# Side-chain swaps in a minibinder against a Burkholderiaceae AMP-binding protein

The site on this AMP-binding protein from Burkholderiaceae poses a mixed chemical problem. A strand offers backbone hydrogen bonds, while the helices beside it present aliphatic side chains among arginines and acidic residues. A binder must cover the nonpolar surface while accommodating charges of both signs.

Target sequence: QVLVDFNRSEAPWPAERTVHQLFEAVVASRPEAIAVAHGQHALSYDALNRRANRIAHALIEIGVRPDQRVAISAERGIDTVAGLLGVLKAGAAYVPLDPAYPPARIEHMLRDSAPVALLTQAALADKL

Starting sequence of the 88-residue minibinder: MKKLKEKDVKKLVKIIEKIMKENGFELISWEYDEEDGIFVLKFFRKGKPPIVIFIDNDDGDKLKIKFLFLDKNGKYVEKEITFEPEEE

Predicted starting complex, target first:
């Protein structure tokens, strides 16, 4: 890679970062800036990062490994963002599940994606 | 925004655990971060993916927690609890 690029007038840059790595760079530079807002609630980059880290650690502790899938069932809003970042920080991919979807649709999505864990803000029905 | 005291945290864990156990889930572990007001619970049920529940206590003196379960007939059953810390 480096040999291919050394003849360019532009220096090569580092390998592409993942979404959560780009997020972490912003946290490092602007921790107190507002990252997400919904209604009258807002979180700074630092606060959002801390929530995402705790979620990531919980997922890893229950056995989630990189490249596995985690289903996320959360209402839209700030906590959905924290959950998504948490799954990404654990090295996993997310499968969004809206609890308002019909049960048959949720069952099909779960069978098709075969997630190894479920992340939720409220307990979902037994069908999950 | 009041943060839960240790006594109230343990009460809430017991309530949530009871509801989840009635639906086949066993509590593995839980954590409460007083600094950020975030509550994380980990549940296991044989033959199904484990569940992580996280609860954010940023919005007031009361916690409303809604559980949506599917009964044996395939019908949704909703359970809601309201938790109020006792010391103010």

At the outset, the binder's third strand pairs with target Leu118 and Thr120, and binder aspartates form salt bridges with target Arg50, Arg51 and Arg54. All structures, and all effects of swaps on binding, are computed rather than measured. Each variant derives from the best design so far, called the parent sequence.

## 1. P50I

Binder Pro50, in the loop before the third strand, rests against target Ile62 and Ala117 and shares a backbone hydrogen bond with Leu118. The computed result for P50I is essentially unaltered binding, and the swap is not kept. Ile50 only grazes target Val116, but the binder repositions so that its Ile51 takes over the Ile62 and Leu118 contacts, which may compensate.

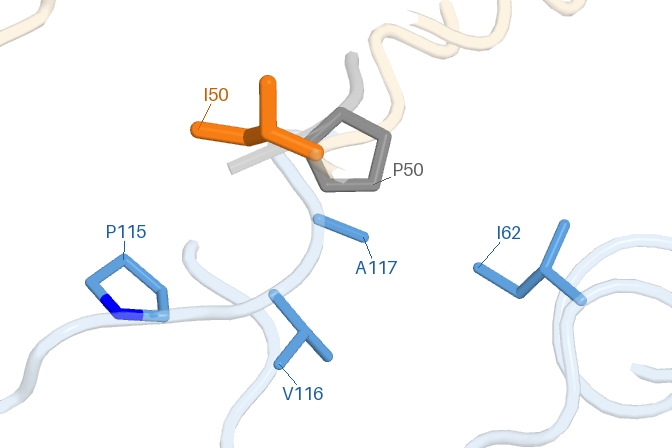
P50I, with the old side chain in gray, the new one in orange, and target Ile62, Pro115, Val116 and Ala117 in blue. In every panel, a dashed line is a polar contact in that particular model; only those that persist from model to model count as bonds in the text.

## 2. D33A and V52F

In the binder's first strand, Asp33 forms a salt bridge with target Arg54. Its third-strand Val52 contacts target Leu59, Ile62 and Leu119 and pairs with the backbone of Leu118 and Thr120. There is reason to expect that these swaps make binding much weaker. No reliable bound arrangement emerges. Phenylalanine may crowd the paired strands, but its effect cannot be separated from removal of the salt bridge.

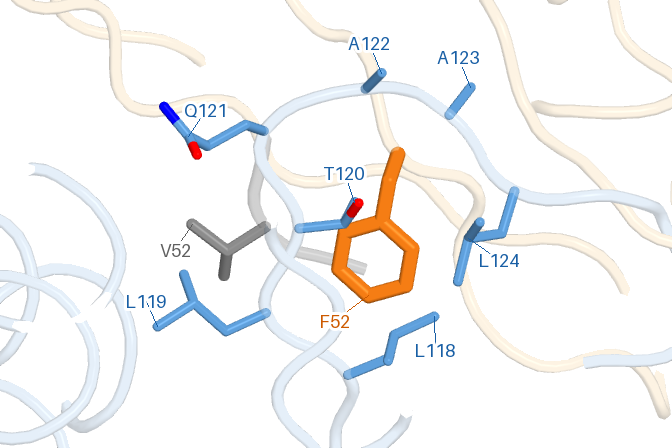
V52F, overlaid on the parent's pose, beside target Leu118 through Leu124.

## 3. P50L and I53V

Binder Pro50 contacts target Ile62, Ala117 and Leu118, whereas third-strand Ile53 only brushes target Thr120 and Gln121. The binder with both swaps should bind far less avidly than the parent sequence. Its placement is uncertain, so the contacts offer no explanation, and neither swap can be singled out.

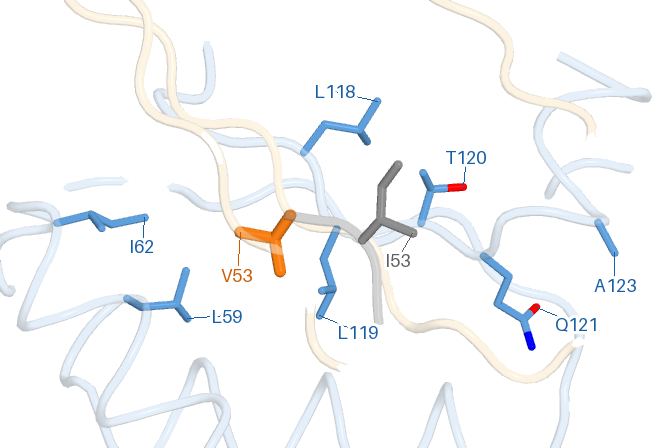
I53V, with target residues including Leu118, Thr120 and Gln121.

## 4. K48P

Lys48 occupies a binder loop and makes no persistent contact with the target. Much weaker binding is computed for K48P, and the complex cannot be modelled with confidence. Proline restricts the backbone and removes an amide hydrogen, so it may distort the approach to the third strand.

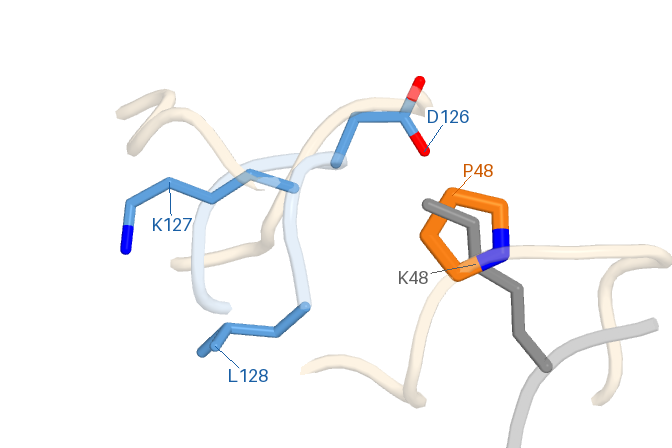
K48P, overlaid on the parent's pose, with target Asp126, Lys127 and Leu128.

## 5. I38F and D56S

Binder Ile38, in the second strand, touches target Arg51. Third-strand Asp56 forms a salt bridge with that arginine but also lies near the negative charge of target Asp79. There is reason to expect that the two swaps make binding much stronger, and this variant becomes the parent sequence.

The binder settles differently, with Phe38 spanning target Arg51, Arg54 and Ile55, and Ser56 hydrogen bonding to Asp79. Binder Ile51, Leu68 and Leu70 gain contacts with target Thr120, Pro99 and Leu110, respectively. Broader aromatic coverage and relief of charge repulsion are both plausible contributors, although neither swap is tested alone.

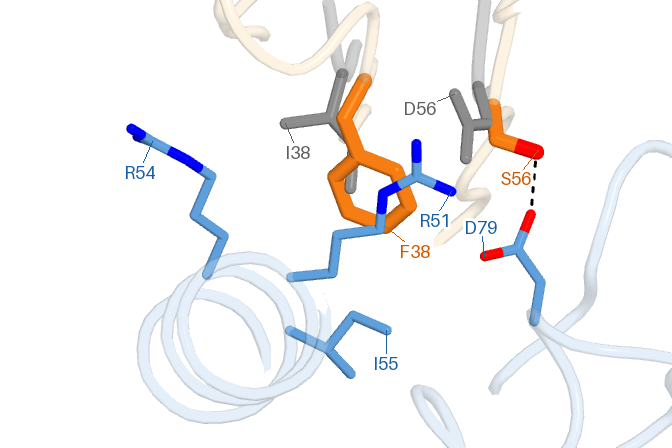
I38F and D56S, with target Arg51, Arg54, Ile55 and Asp79.

## 6. F54I and Y76F

The binder's third-strand Phe54 lies against target Ile55, Asp79, Gly83 and Leu119 through Gln121. Its fifth-strand Tyr76 meets target Pro103 and Ile106 and hydrogen bonds with Glu107. The binder with both swaps should bind less avidly than the parent sequence.

Ile54 keeps the backbone pairing but loses packing against target Gly83, Leu119 and Thr120. Phe76 contacts target Leu97 and Ile106 and lacks the Glu107 bond. Either change could account for the decline.

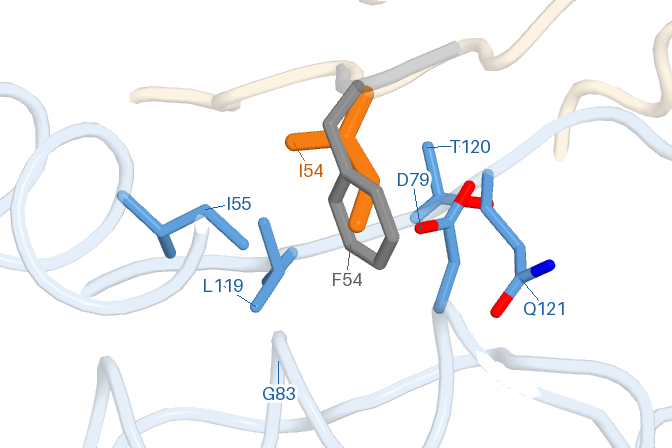
F54I, with target Ile55, Asp79, Gly83 and Leu119 through Gln121.

## 7. F38Y

Binder Phe38 covers Arg51, Arg54 and Ile55 on a target helix. For F38Y, the computation gives weaker binding. Tyr38 retains both arginines and hydrogen bonds to Arg54, but loses Ile55, while binder contacts with target Pro99 and Leu110 also disappear. The added hydrogen bond apparently does not repay the lost nonpolar contact.

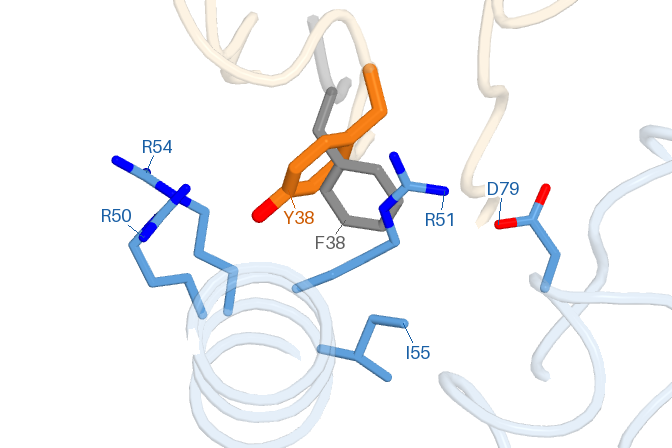
F38Y, with target Arg50, Arg51, Arg54, Ile55 and Asp79.

## 8. F54M and D59I

Binder Phe54 sits between the target strand and helical Ile55 and Asp79, while binder loop residue Asp59 skims target His41 and Lys127. These swaps are expected to make binding weaker. Met54 keeps its backbone bonds but loses packing against target Ile55 and Thr120, whereas Ile59 gains His41, Leu124 and Ala125. Losing the aromatic ring may outweigh the new loop contacts, though the effects are not separated.

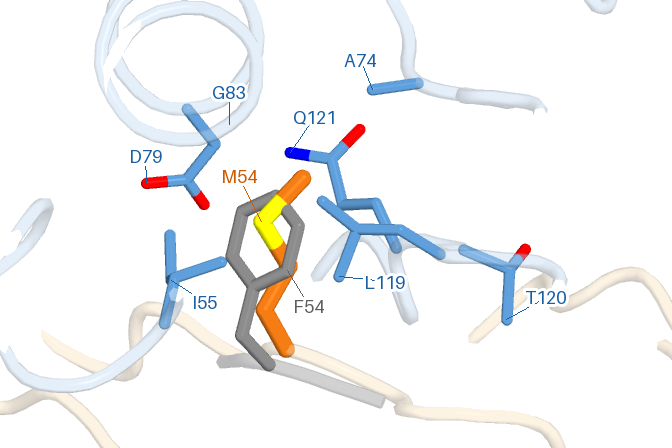
F54M, with target residues including Ile55, Asp79, Gly83 and Thr120.

## 9. V40A

Val40, in the binder's second strand, makes only glancing contact with target Arg54 and Ala58. The binder with V40A should bind less avidly than the parent sequence. Ala40 has no lasting target contact, and binder Phe67 loses target Ala122. Valine favors strand structure more than alanine does, so it may help by supporting the binder's sheet.

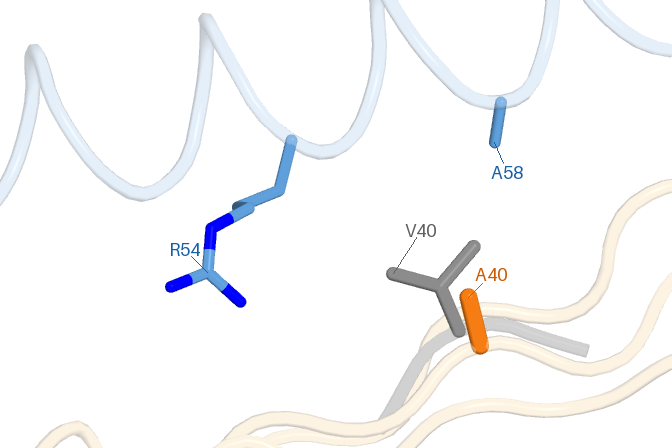
V40A, with target Arg54 and Ala58.

## 10. N57G

Asn57 ends the binder's third strand without consistently touching the target. Tighter binding is computed for N57G, which joins I38F and D56S in the parent sequence.

Gly57 itself only brushes target Leu124, but neighboring Ser56 gains backbone hydrogen bonds with target Ala122 and Leu124. Binder Phe54 exchanges target Leu119 for Arg51, and Phe38 loses target Ile55. Glycine's conformational freedom probably allows the strand pairing to extend, outweighing the packing given up.

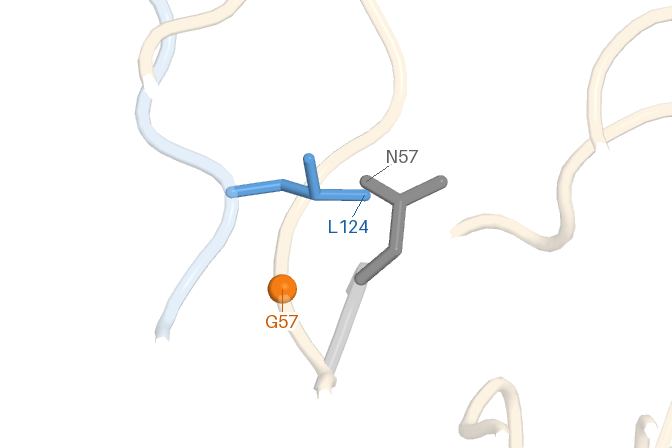
N57G, with target Leu124.

## 11. P50A

Binder Pro50 still adjoins target Ile62 and Ala117 and bonds to the Leu118 backbone. There is reason to expect that P50A makes binding weaker. Ala50 loses Ala117 and adds a backbone bond to target Val116, while binder Ser56 loses its bond to Ala122. Since isoleucine is tolerated in the starting background, proline need not be essential, but the small alanine may seat the strand less well.

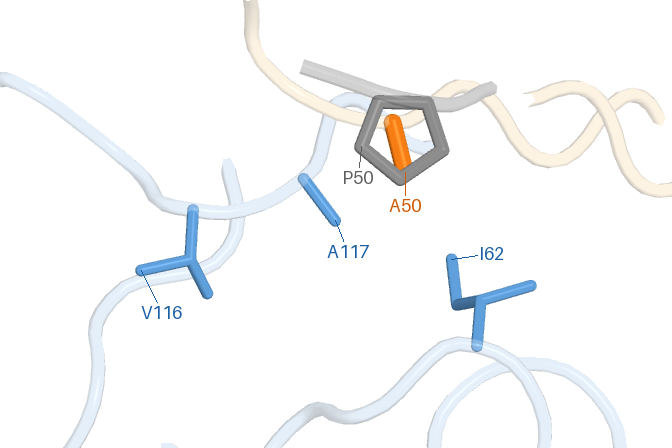
P50A, with target Ile62, Val116 and Ala117.

## 12. I55R

The binder's own Ile55, in the third strand, leans on target Leu124. With I55R, the binder should bind less avidly than the parent sequence. Arg55 makes only marginal contact with target Glu75, Asp79 and Gln121, and the binder moves, losing some packing against Thr120 and Ala58. The likely cost is surrendering a hydrophobic contact without securing a salt bridge.

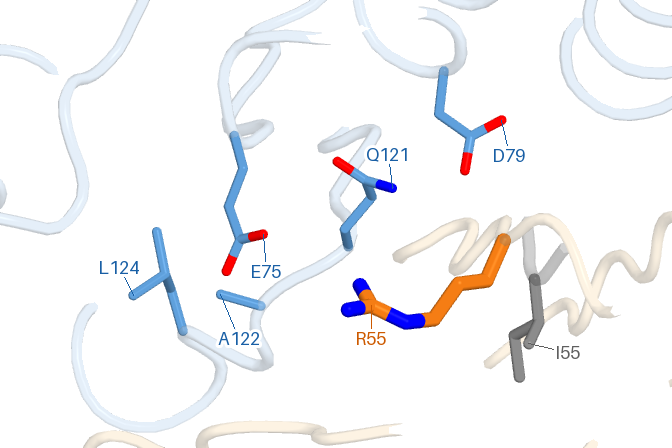
I55R, with target Glu75, Asp79, Gln121, Ala122 and Leu124.

## 13. E78M

Glu78, in the binder's fifth strand, lies near the similarly charged target Glu75. The computed result for E78M is weaker binding. Met78 scarcely reaches target Pro99, and binder Ile51 loses target Thr120. Removing an apparent repulsion does not help here, and the contacts do not clearly explain why.

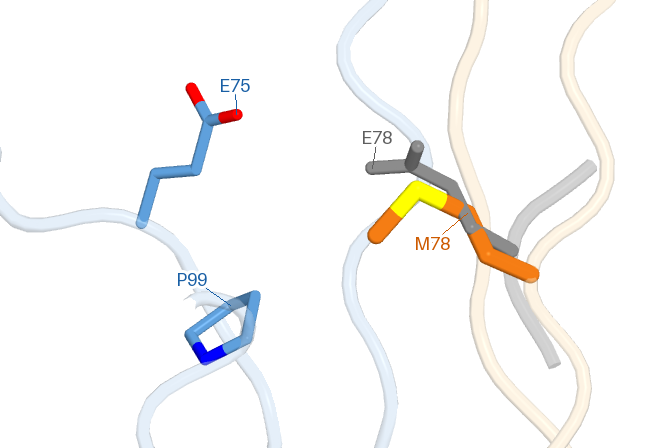
E78M, with target Glu75 and Pro99.

## 14. K62I

Binder loop residue Lys62 lies against target Lys127, and their backbones share a hydrogen bond. K62I is expected to make binding much weaker. The new isoleucine has no stable target contact. The binder realigns, with its Arg45 and Lys48 reaching target Leu128 and its Phe54 losing the backbone bond to Ala122. A branched, nonpolar residue may disfavor the loop shape that secures this end of the interface.

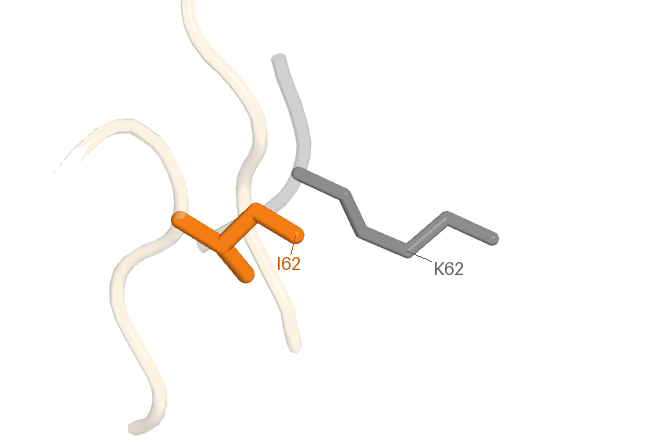
K62I, with the parent overlaid on the new pose and no target residue near enough to draw.

## 15. F54I

Binder Phe54 now contacts target Arg51, Ile55 and Asp79 and pairs with Thr120 and Ala122. The binder with F54I alone should bind less avidly than the parent sequence. In an altered arrangement, Ile54 touches only target Thr120 and lacks both backbone bonds. Together with variants 6 and 8, this suggests that the ring fills the space between target strand and helices better than a nonaromatic side chain.

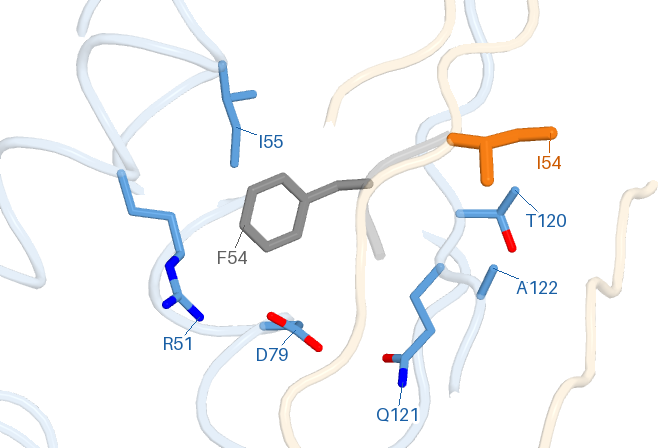
F54I, with target Arg51, Ile55, Asp79 and Thr120 through Ala122.

## 16. P50A and D59K

Binder Pro50 engages target Ile62, Ala117 and Leu118, while binder Asp59 now has no regular partner on the target. Weaker binding is computed for this pair. Lys59 reaches target Asp126 without forming a salt bridge, and the other changes repeat those of variant 11. The lysine apparently fails to offset the alanine's cost.

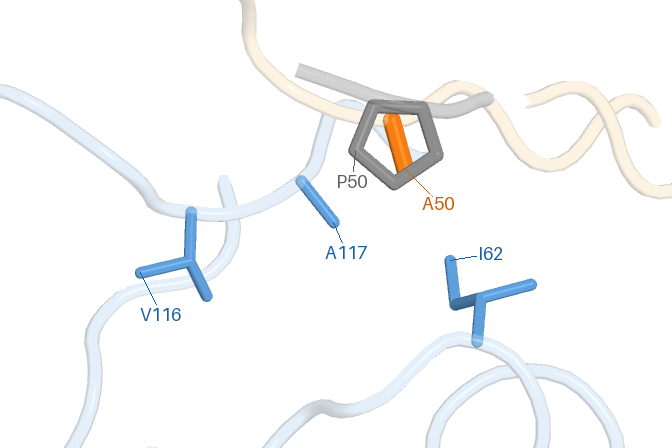
P50A, beside target Ile62, Val116 and Ala117.

## The resulting design and what the target favors

The best design is variant 10, which carries I38F, D56S and N57G. Its interface is modelled confidently, and it is predicted to bind far better than the starting design.

Final sequence: MKKLKEKDVKKLVKIIEKIMKENGFELISWEYDEEDGFFVLKFFRKGKPPIVIFISGDDGDKLKIKFLFLDKNGKYVEKEITFEPEEE

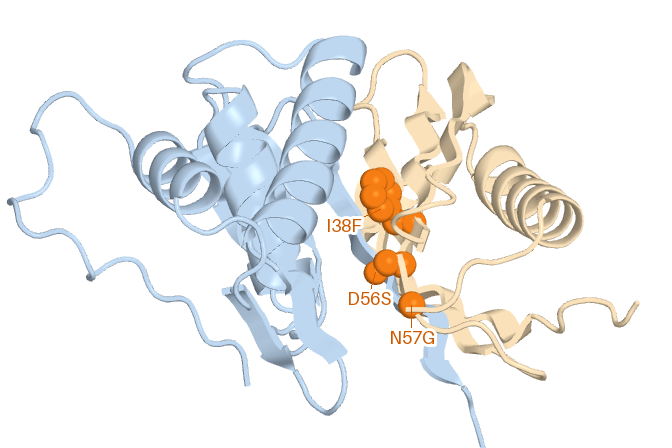
The whole final complex, with the target in pale blue, the binder in pale orange, and side chains that differ from the start as orange spheres.

The predictions favor a binder whose positions 50 to 58 form backbone hydrogen bonds along target Leu118 to Leu124, with binder Lys62 and Lys64 continuing the pairing at target Lys127 and Ala125. Glycine at binder position 57 appears to support this arrangement. Within the binder strand, the favored side chains are a compact Val52 against target Leu59 and Ile62, an aromatic Phe54 toward the helices, and a hydrophobic Ile55 against target Leu124.

On the charged helical surface, the predictions favor binder Phe38 over target Arg51 and Arg54, combined with a small, neutral Ser56 hydrogen bonding to target Asp79. Binder Glu31, Asp33 and Asp36 supply salt bridges to target Arg54 and Arg50.

In the binder, the predictions most strongly disfavor proline at 48, isoleucine at 62, and the pairs D33A with V52F and P50L with I53V. They also argue against tyrosine at 38, alanine at 40 or 50, loss of the ring at 54, arginine at 55 and methionine at 78. Even positions that hardly meet the target appear to need residues that preserve the shape of the binder's sheet and loops.